# Varying an antibody Fv against a yeast ubiquitin-like domain

A glutamine near the end of a helix is the landmark of this site, with the antibody's third heavy-chain loop gathered around it. It belongs to the target, a ubiquitin-like domain-containing protein from Saccharomycetales, whose sequence here may be just one domain. The site runs from a strand, through a loop and along the helix, and bears many acidic side chains along with some lysines.

Target sequence: MQLNLKSLTGANIKIEVEPKDTPADIKEMVQQKEGIPPEQQKLIWDGKQMDDNKTIEEYKISAGATLHLVLALRGGC

Starting Fv: VH: EVKLVESGGGLVQPGGSLSLSCAASGFKLRIAVMTWVRQPPGKALEWLALINDKQDGETTEYSASVKGRFTISRDNSQSILYLQMNALRAEDSATYYCTRMRQKDNFIDYWGQGTTLTVSS VL: DIQMTQSPASLSVSVGETVTITCRATKNINKYLAWYQQKQGRSPQLLVYAADNLGDGVPSRFSGSGSGTQFSLRINSLQSEDFGNYYCQHTLYPPYTFGGGTKLEIK

Predicted complex (target, then binder):
């Protein structure tokens, strides 16, 4: 299913996910497409930062949904 | 951790065929652009082929030296990349590397250990 | 197709020296250039991407520079583990051709 990632800069990134994908998988997709390391990414759904270990289906996210991508300062090594 | 492990190399006669495999782990193969690169003994690296991610339709590109003879493909559910090689020639003798290409800036971020093909009469 | 000319083909240098390797493209490739290191008997590894960004875990004694058609890889204060082969690759559009390589040897 296709999701939208929207950044604070207004960029909209379309990604293809499967129900068992996680926020960690999405962050890897963003790294592949945009070059942003996963540790610098925060994914927001329903106003809350997503748990990297929960699946898209566990969040009950539907096709066409928008996740918000927030870029964070690199924390740690 | 990302790992790429090639297998299937060996000794083949000119005109023969061989299929290489690359087992990928530590990432989901379907979201990656994957390539094959070869290196003849004592010579430079040569880019051969790529397969785009599933979102981009898994389209392929080939170098002129292998187009029509080699086919890149993959099985995303088994996380295996393939290179089917037909009409092999002596100049195809090389170590073959499975690689992952970062879509942003198109550089290779991971290389396998390589598998060696020898084509001799 | 874009061709990459790499020079020198080989260098013989001592530990502690500074080395510069160059790569020229037959077309403007902007900053779409990567550098790889291949130690004897090993697979290549990423050093630099997009002309001047260090790969993860690459020592700061390595630096890349250039844009357009002319590019350089610089190694400051050479270490014993830096000996091996170095390759540039353009990354603008397929075929993503490599340079001919530079062999870096102990003097």
């Amino acid at each position: 299913m296709q999701l939208n990632l929207k950044s604070l800069t207004g960029a909209n990134i379309k990604i293809e996910v499967e129900p068992k994908d996680t926020p960690a998988d999405i962050k890897e997709m963003v790294q592949q497409k945009e070059g942003i390391p996963p540790e610098q990414q925060k994914l927001i759904w329903d106003g809350k930062q997503m748990d990297d270990n929960k699946t898209i289906e566990e969040y009950k996210i539907s096709a066409g949904a928008t996740l918000h991508l927030v870029l964070a300062l690199r924390g740690g090594c | 951790e990302v790992k790429l492990v090639e297998s299937g190399g060996g000794l083949v006669q000119p005109g023969g065929s061989l299929s290489l495999s690359c087992a990928a782990s530590g990432f989901k193969l379907r979201i990656a652009v994957m390539t094959w690169v070869r290196q003849p003994p004592g010579k430079a690296l040569e880019w051969l082929a790529l397969i785009n991610d599933k979102q981009d339709g898994e389209t392929t590109e080939y170098s002129a030296s292998v187009k029509g003879r080699f086919t890149i493909s993959r099985d995303n559910s088994q996380s295996i990349l393939y290179l089917q090689m037909n009409a092999l020639r002596a100049e195809d003798s090389a170590t073959y590397y499975c690689t992952r290409m970062r879509q942003k800036d198109n550089f290779i971020d991971y290389w396998g250990q390589g598998t060696t093909l020898t084509v001799s009469s | 197709d874009i061709q990459m000319t790499q020079s020198p083909a080989s260098l013989s240098v001592s530990v502690g020296e500074t080395v510069t390797i160059t790569c020229r493209a037959t077309k403007n490739i902007n900053k779409y250039l990567a550098w790889y290191q291949q130690k004897q008997g090993r697979s290549p590894q990423l050093l630099v991407y997009a002309a001047d960004n260090l790969g993860d875990g690459v020592p700061s004694r390595f630096s890349g520079s250039g844009s357009g058609t002319q590019f350089s890889l610089r190694i400051n204060s050479l270490q014993s583990e830096d000996f091996g082969n170095y390759y540039c690759q353009h990354t603008l559009y397929p075929p993503y051709t490599f340079g001919g390589g530079t062999k870096l040897e102990i003097k």

Nothing here is measured: the structures are computed, and each change in binding reflects how a structure prediction rates the variant's interface.

Binder residues are marked HC (heavy chain) or LC (light chain), and unmarked residues belong to the target. Numbering is sequential along each chain and follows no antibody scheme. Each variant is built on and compared with the incumbent, the best design so far.

## 1. HC Arg30Thr and HC Arg102Met

HC Arg30, in CDR-H1, lies against Glu18 and forms salt bridges with Glu18 and Asp21. HC Arg102, in CDR-H3, rests on Gln31 and Gln32 of the helix. After these changes, the binder is predicted to hold the target far more loosely than the incumbent does.

The variant has no reliable pose from which to read contacts. Threonine is short and neutral, so it probably cannot serve the acidic pair, though the methionine may share the blame.

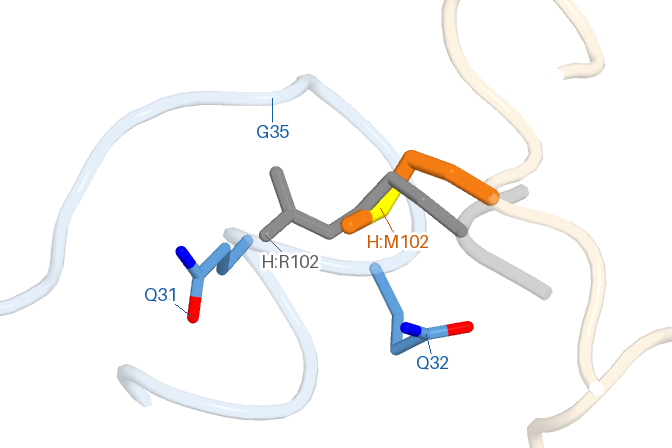
HC Arg102Met near Gln31, Gln32 and Gly35, with the old side chain in gray, the new one in orange and target residues in blue. Only one of the repeated predictions is pictured each time, with dashes for its possible hydrogen bonds; some don't hold up in repeat predictions, and the text doesn't count them.

## 2. HC Arg100Ser and HC Asp109Ser

Both positions are in CDR-H3, where HC Arg100 forms a salt bridge with Glu28 and HC Asp109 only grazes Gln32. The pair of serines greatly weakens predicted binding.

The binder's placement becomes uncertain. Losing the charge partner of Glu28 is the more obvious explanation, but this variant cannot separate the two changes.

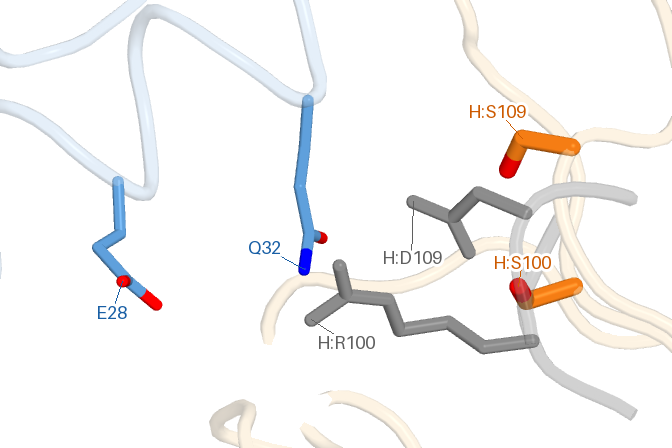
HC Arg100Ser and HC Asp109Ser, shown with Glu28 and Gln32.

## 3. HC Arg30Ile and HC Arg100Gln

These changes replace the arginine facing Glu18 and Asp21 and the arginine facing Glu28. The binder is expected to show a large loss in affinity relative to the incumbent.

No dependable complex emerges. Isoleucine offers only hydrocarbon, and glutamine can hydrogen bond but has no charge, so acidic groups on both the loop and the helix are probably left without partners.

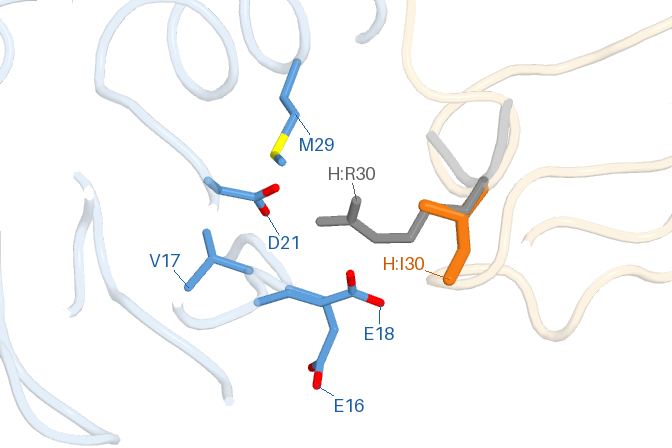
HC Arg30Ile laid onto the earlier design's pose, with Glu16, Val17, Glu18, Asp21 and Met29.

## 4. HC Arg30Lys and HC Ile31Leu

Lysine keeps the charge that HC Arg30 presents to Glu18 and Asp21. Leucine is an isomer of HC Ile31, which sits against Glu28 and Met29. Together they render the binder much less potent in the prediction.

The new contacts cannot be assigned with confidence. Lysine lacks the broad guanidinium group that can span neighbouring carboxylates, and leucine branches farther from the backbone than isoleucine. Either difference could spoil the fit, however conservative the changes look.

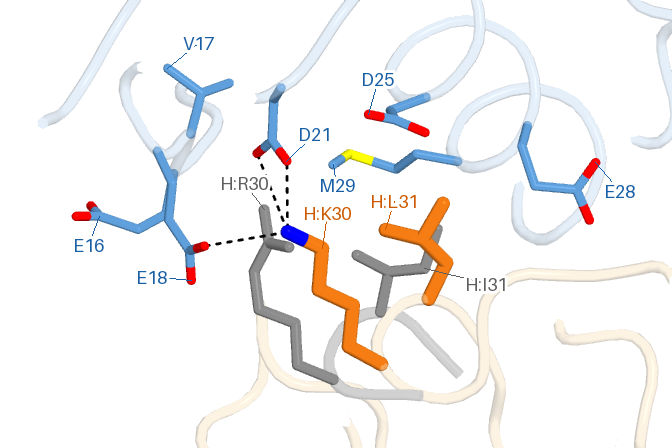
HC Arg30Lys and HC Ile31Leu, shown with Glu18, Asp21, Asp25, Glu28 and Met29.

## 5. HC Ile31Met

HC Ile31 now changes alone, putting an unbranched side chain where it meets Glu28 and Met29. Predicted binding after this change is about the same, and the incumbent stays.

The methionine still touches Met29 but leans on Asp25 in place of Glu28. A flexible hydrophobic side chain seems able to find an equivalent seat on the helix.

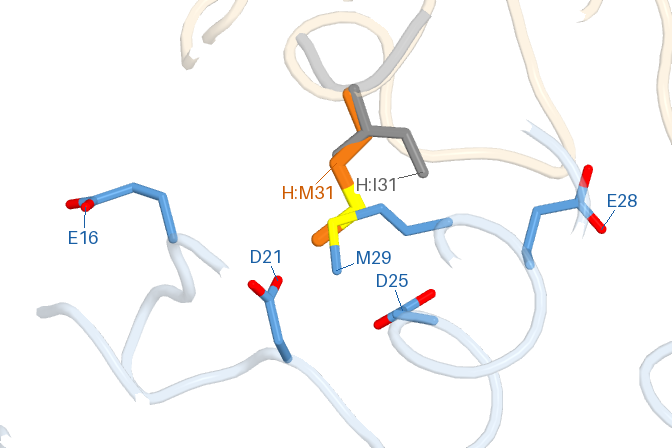
HC Ile31Met, shown with Asp25, Glu28 and Met29.

## 6. HC Lys104Arg

HC Lys104, in CDR-H3, makes a backbone-to-backbone hydrogen bond with Gln32 and lies over Glu34 and Gly35. With arginine here, the modelled binder grips the target more loosely than the incumbent does.

The pose is too uncertain to show why. Since the charge is preserved, the bulkier tip may fit poorly over the end of the helix and disturb the backbone pairing.

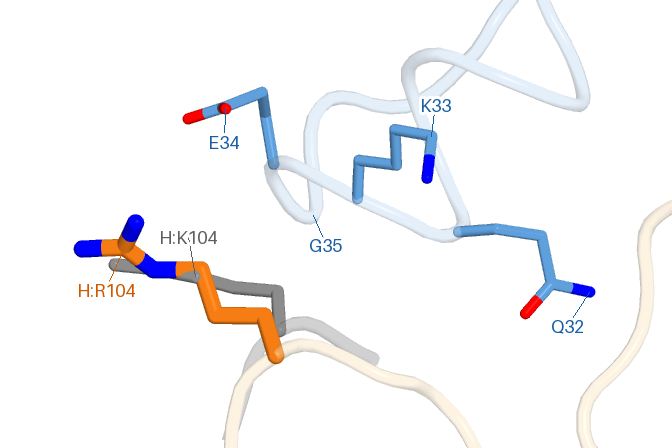
HC Lys104Arg, shown with Gln32, Lys33, Glu34 and Gly35.

## 7. HC Arg100Leu

Leucine replaces HC Arg100, the salt-bridge partner of Glu28, with nothing else altered. This change weakens computed binding to the target.

The variant settles into no trustworthy pose. Here the loss belongs to one position, and serine, glutamine and leucine have now all appeared there in weaker designs. None is charged, which suggests that the pairing with Glu28 matters.

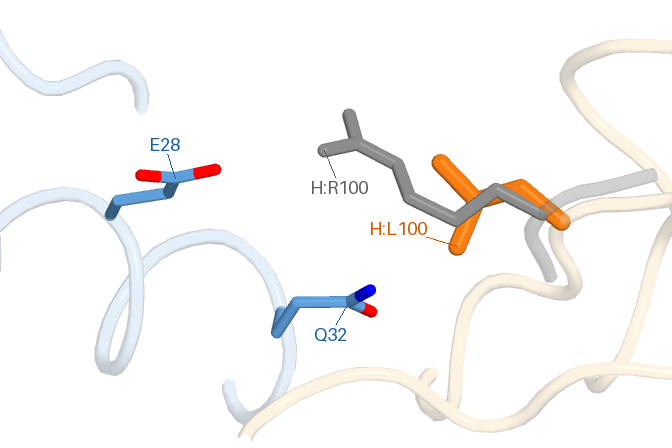
HC Arg100Leu, shown with Glu28 and Gln32.

## 8. HC Ile31Met and HC Gln55Glu

The methionine again replaces HC Ile31 beside Glu28 and Met29. HC Gln55, in CDR-H2, hydrogen bonds to the backbone of Lys14 and Glu16 and lies along Ile15 and Glu16. The prediction is a loss in affinity relative to the incumbent.

There is no firm pose to inspect. The methionine was neutral alone, so suspicion falls on the glutamate. It cannot donate a hydrogen bond to the strand as an amide can, and it brings negative charge close to Glu16.

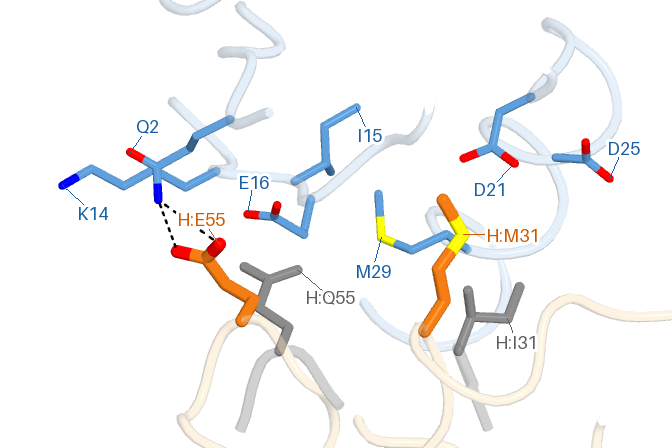
HC Gln55Glu and HC Ile31Met, shown with Lys14, Ile15, Glu16, Asp25 and Met29.

## 9. HC Asp109Glu and LC Leu33Val

HC Asp109 makes only glancing contact with Gln32, and LC Leu33, in CDR-L1, has no lasting contact with the target. These changes render the binder more potent in the prediction, and the variant becomes the incumbent with both carried forward.

HC Glu109 now hydrogen bonds to Gln32, plausibly because its extra methylene brings the carboxylate within reach. Elsewhere, HC Lys28 gains a hydrogen bond to the backbone of Lys20, and HC Gln103 makes a new backbone hydrogen bond with Gln32. LC Val33 stays off the target, but an indirect contribution cannot be excluded.

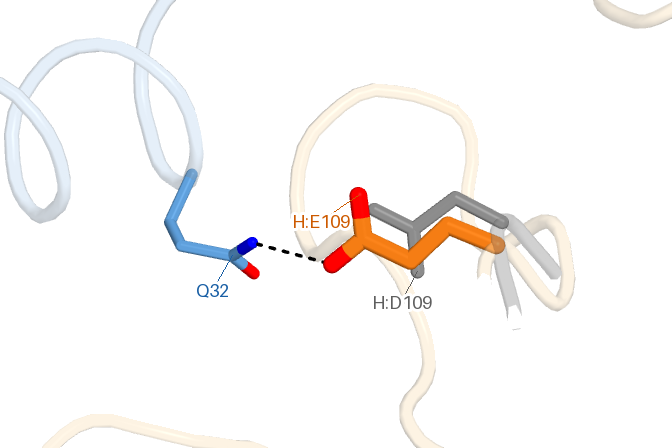
HC Asp109Glu, shown with Gln32.

## 10. HC Arg30Gly and HC Ile31Leu

Glycine removes the side chain that pairs with Glu18 and Asp21, while leucine replaces the isoleucine resting on Glu28 and Met29. Predicted binding after these changes is sharply reduced.

The binder has no well-defined position. Glycine gives up the salt bridges and may also loosen CDR-H1. The leucine never appears without a change at HC 30, so its own effect remains unknown.

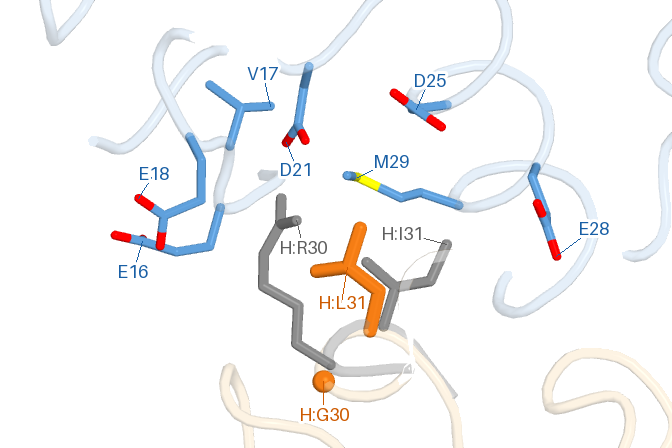
HC Arg30Gly and HC Ile31Leu laid onto the earlier design's pose, with Glu18, Asp21, Asp25, Glu28 and Met29.

## 11. HC Asn106Arg

HC Asn106 sits in CDR-H3 without any consistent target contact. With arginine in its place, the binder is predicted to hold the target more tightly than the incumbent does, and the change is kept.

The arginine makes no consistent contact either, so the contacts do not explain the gain. Longer-range attraction to the acidic face or an effect on loop shape is possible.

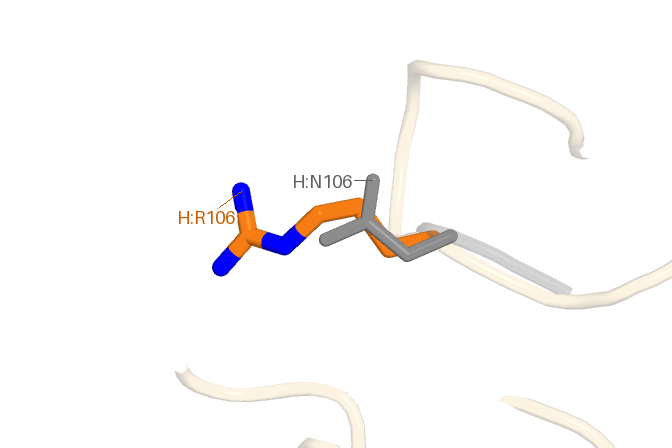
HC Asn106Arg, with no target residue close enough to be drawn.

## 12. HC Lys28Ser and HC Gln103Arg

HC Lys28, in CDR-H1, forms salt bridges with Asp21 and Asp25, lies against Asp25 and hydrogen bonds to the backbone of Lys20. HC Gln103 rests on Gln32, with a backbone hydrogen bond there and another hydrogen bond to Lys33. Changing both greatly weakens modelled binding.

No convincing pose remains. Serine probably abandons the aspartates, while arginine puts a positive charge near Lys33. Either could account for the loss.

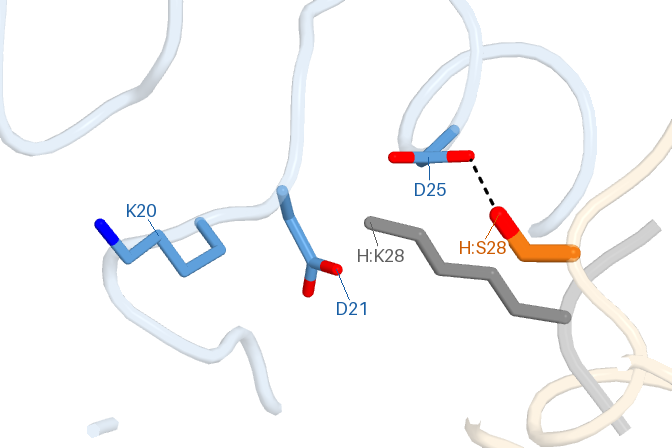
HC Lys28Ser, shown with Lys20, Asp21 and Asp25.

## 13. HC Arg30Gln and HC Asp53Gln

HC Arg30 pairs with Glu18 and Asp21, and HC Asp53, in CDR-H2, forms a salt bridge with Lys33. With glutamine at both, the binder is expected to show a steep drop in affinity relative to the incumbent.

The predicted arrangement is unreliable. Neutral amides apparently cannot stand in for these ion pairs, though the share of each position is unresolved.

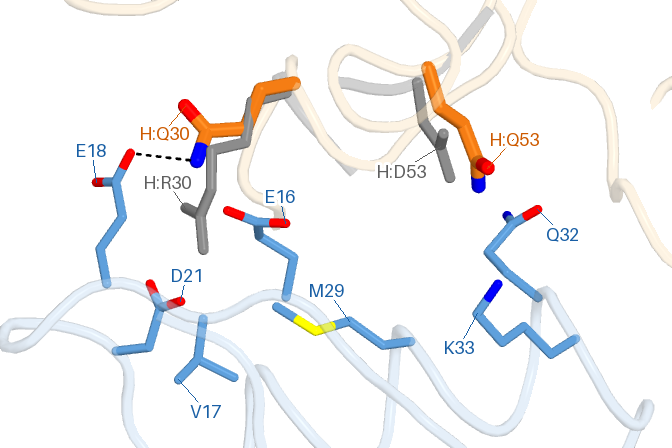
HC Arg30Gln and HC Asp53Gln, shown with Glu18, Asp21, Gln32 and Lys33.

## 14. LC Asp52Ser

LC Asp52, in CDR-L2, has no persistent contact with the target. Serine renders the binder neither more nor less potent in the prediction, and the change is not carried forward.

The serine also stays clear of the target. Removing a negative charge at this spot seems to matter little, so overall charge alone is an incomplete guide.

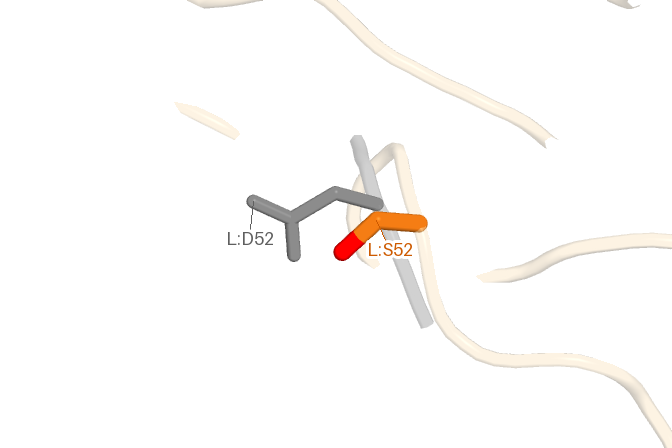
LC Asp52Ser, with no target residue close enough to be drawn.

## 15. HC Asn52Lys

HC Asn52 is next to HC Asp53 in CDR-H2 but has no stable target contact of its own. Predicted binding after the change to lysine is improved, and this variant becomes the incumbent.

The lysine forms no stable contact, and HC Gln103 loses its hydrogen bond to Lys33. The contacts therefore leave the gain unexplained, although added positive charge near an acidic surface may help.

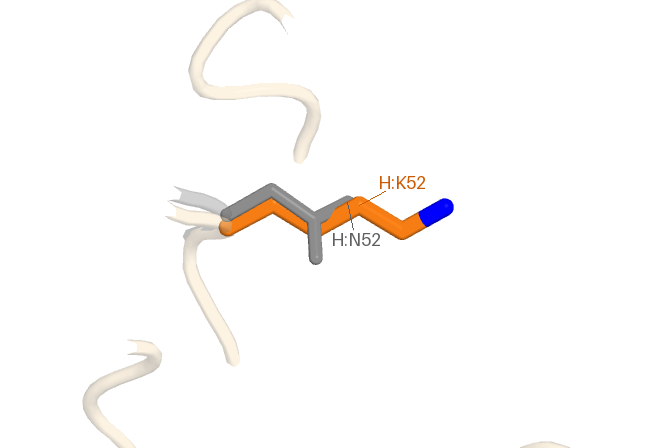
HC Asn52Lys, with no target residue close enough to be drawn.

## The resulting design

Variant 15 is the best overall, carrying HC Asn52Lys, HC Asn106Arg, HC Asp109Glu and LC Leu33Val. Its predicted binding is far better than that of the starting Fv, although the modelled interface is only moderately confident.

Final Fv: VH: EVKLVESGGGLVQPGGSLSLSCAASGFKLRIAVMTWVRQPPGKALEWLALIKDKQDGETTEYSASVKGRFTISRDNSQSILYLQMNALRAEDSATYYCTRMRQKDRFIEYWGQGTTLTVSS VL: DIQMTQSPASLSVSVGETVTITCRATKNINKYVAWYQQKQGRSPQLLVYAADNLGDGVPSRFSGSGSGTQFSLRINSLQSEDFGNYYCQHTLYPPYTFGGGTKLEIK

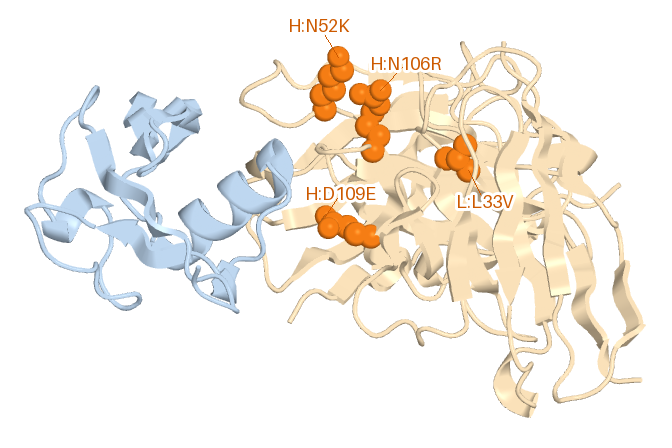
The whole final complex, with the target in pale blue, the binder in pale orange and the side chains that differ from the start as orange spheres.

## What this target wants from a binder

The predictions favor a heavy-chain interface that meets the target's acids with long basic side chains: HC Lys28 at Asp21 and Asp25, HC Arg30 at Glu18 and Asp21, and HC Arg100 at Glu28. Of these, only HC Arg100 is tested alone, but every variant that replaces any of them fares worse. HC 31 suits a hydrophobic residue against Met29, with isoleucine and methionine about equal.

Around Gln32, the favored arrangement has HC Arg102 and HC Gln103 lying against it, HC Lys104 pairing with its backbone, and a glutamate at HC 109 long enough to hydrogen bond to it. In CDR-H2, it keeps acidic HC Asp53 opposite Lys33 and the neutral amide of HC Gln55 along the strand. Basic residues at HC 52 and HC 106 are also favored, for reasons the contacts do not reveal.

The predictions argue against neutralizing the salt bridges, placing an acid beside Glu16, or assuming that lysine and arginine are interchangeable, particularly at HC 104.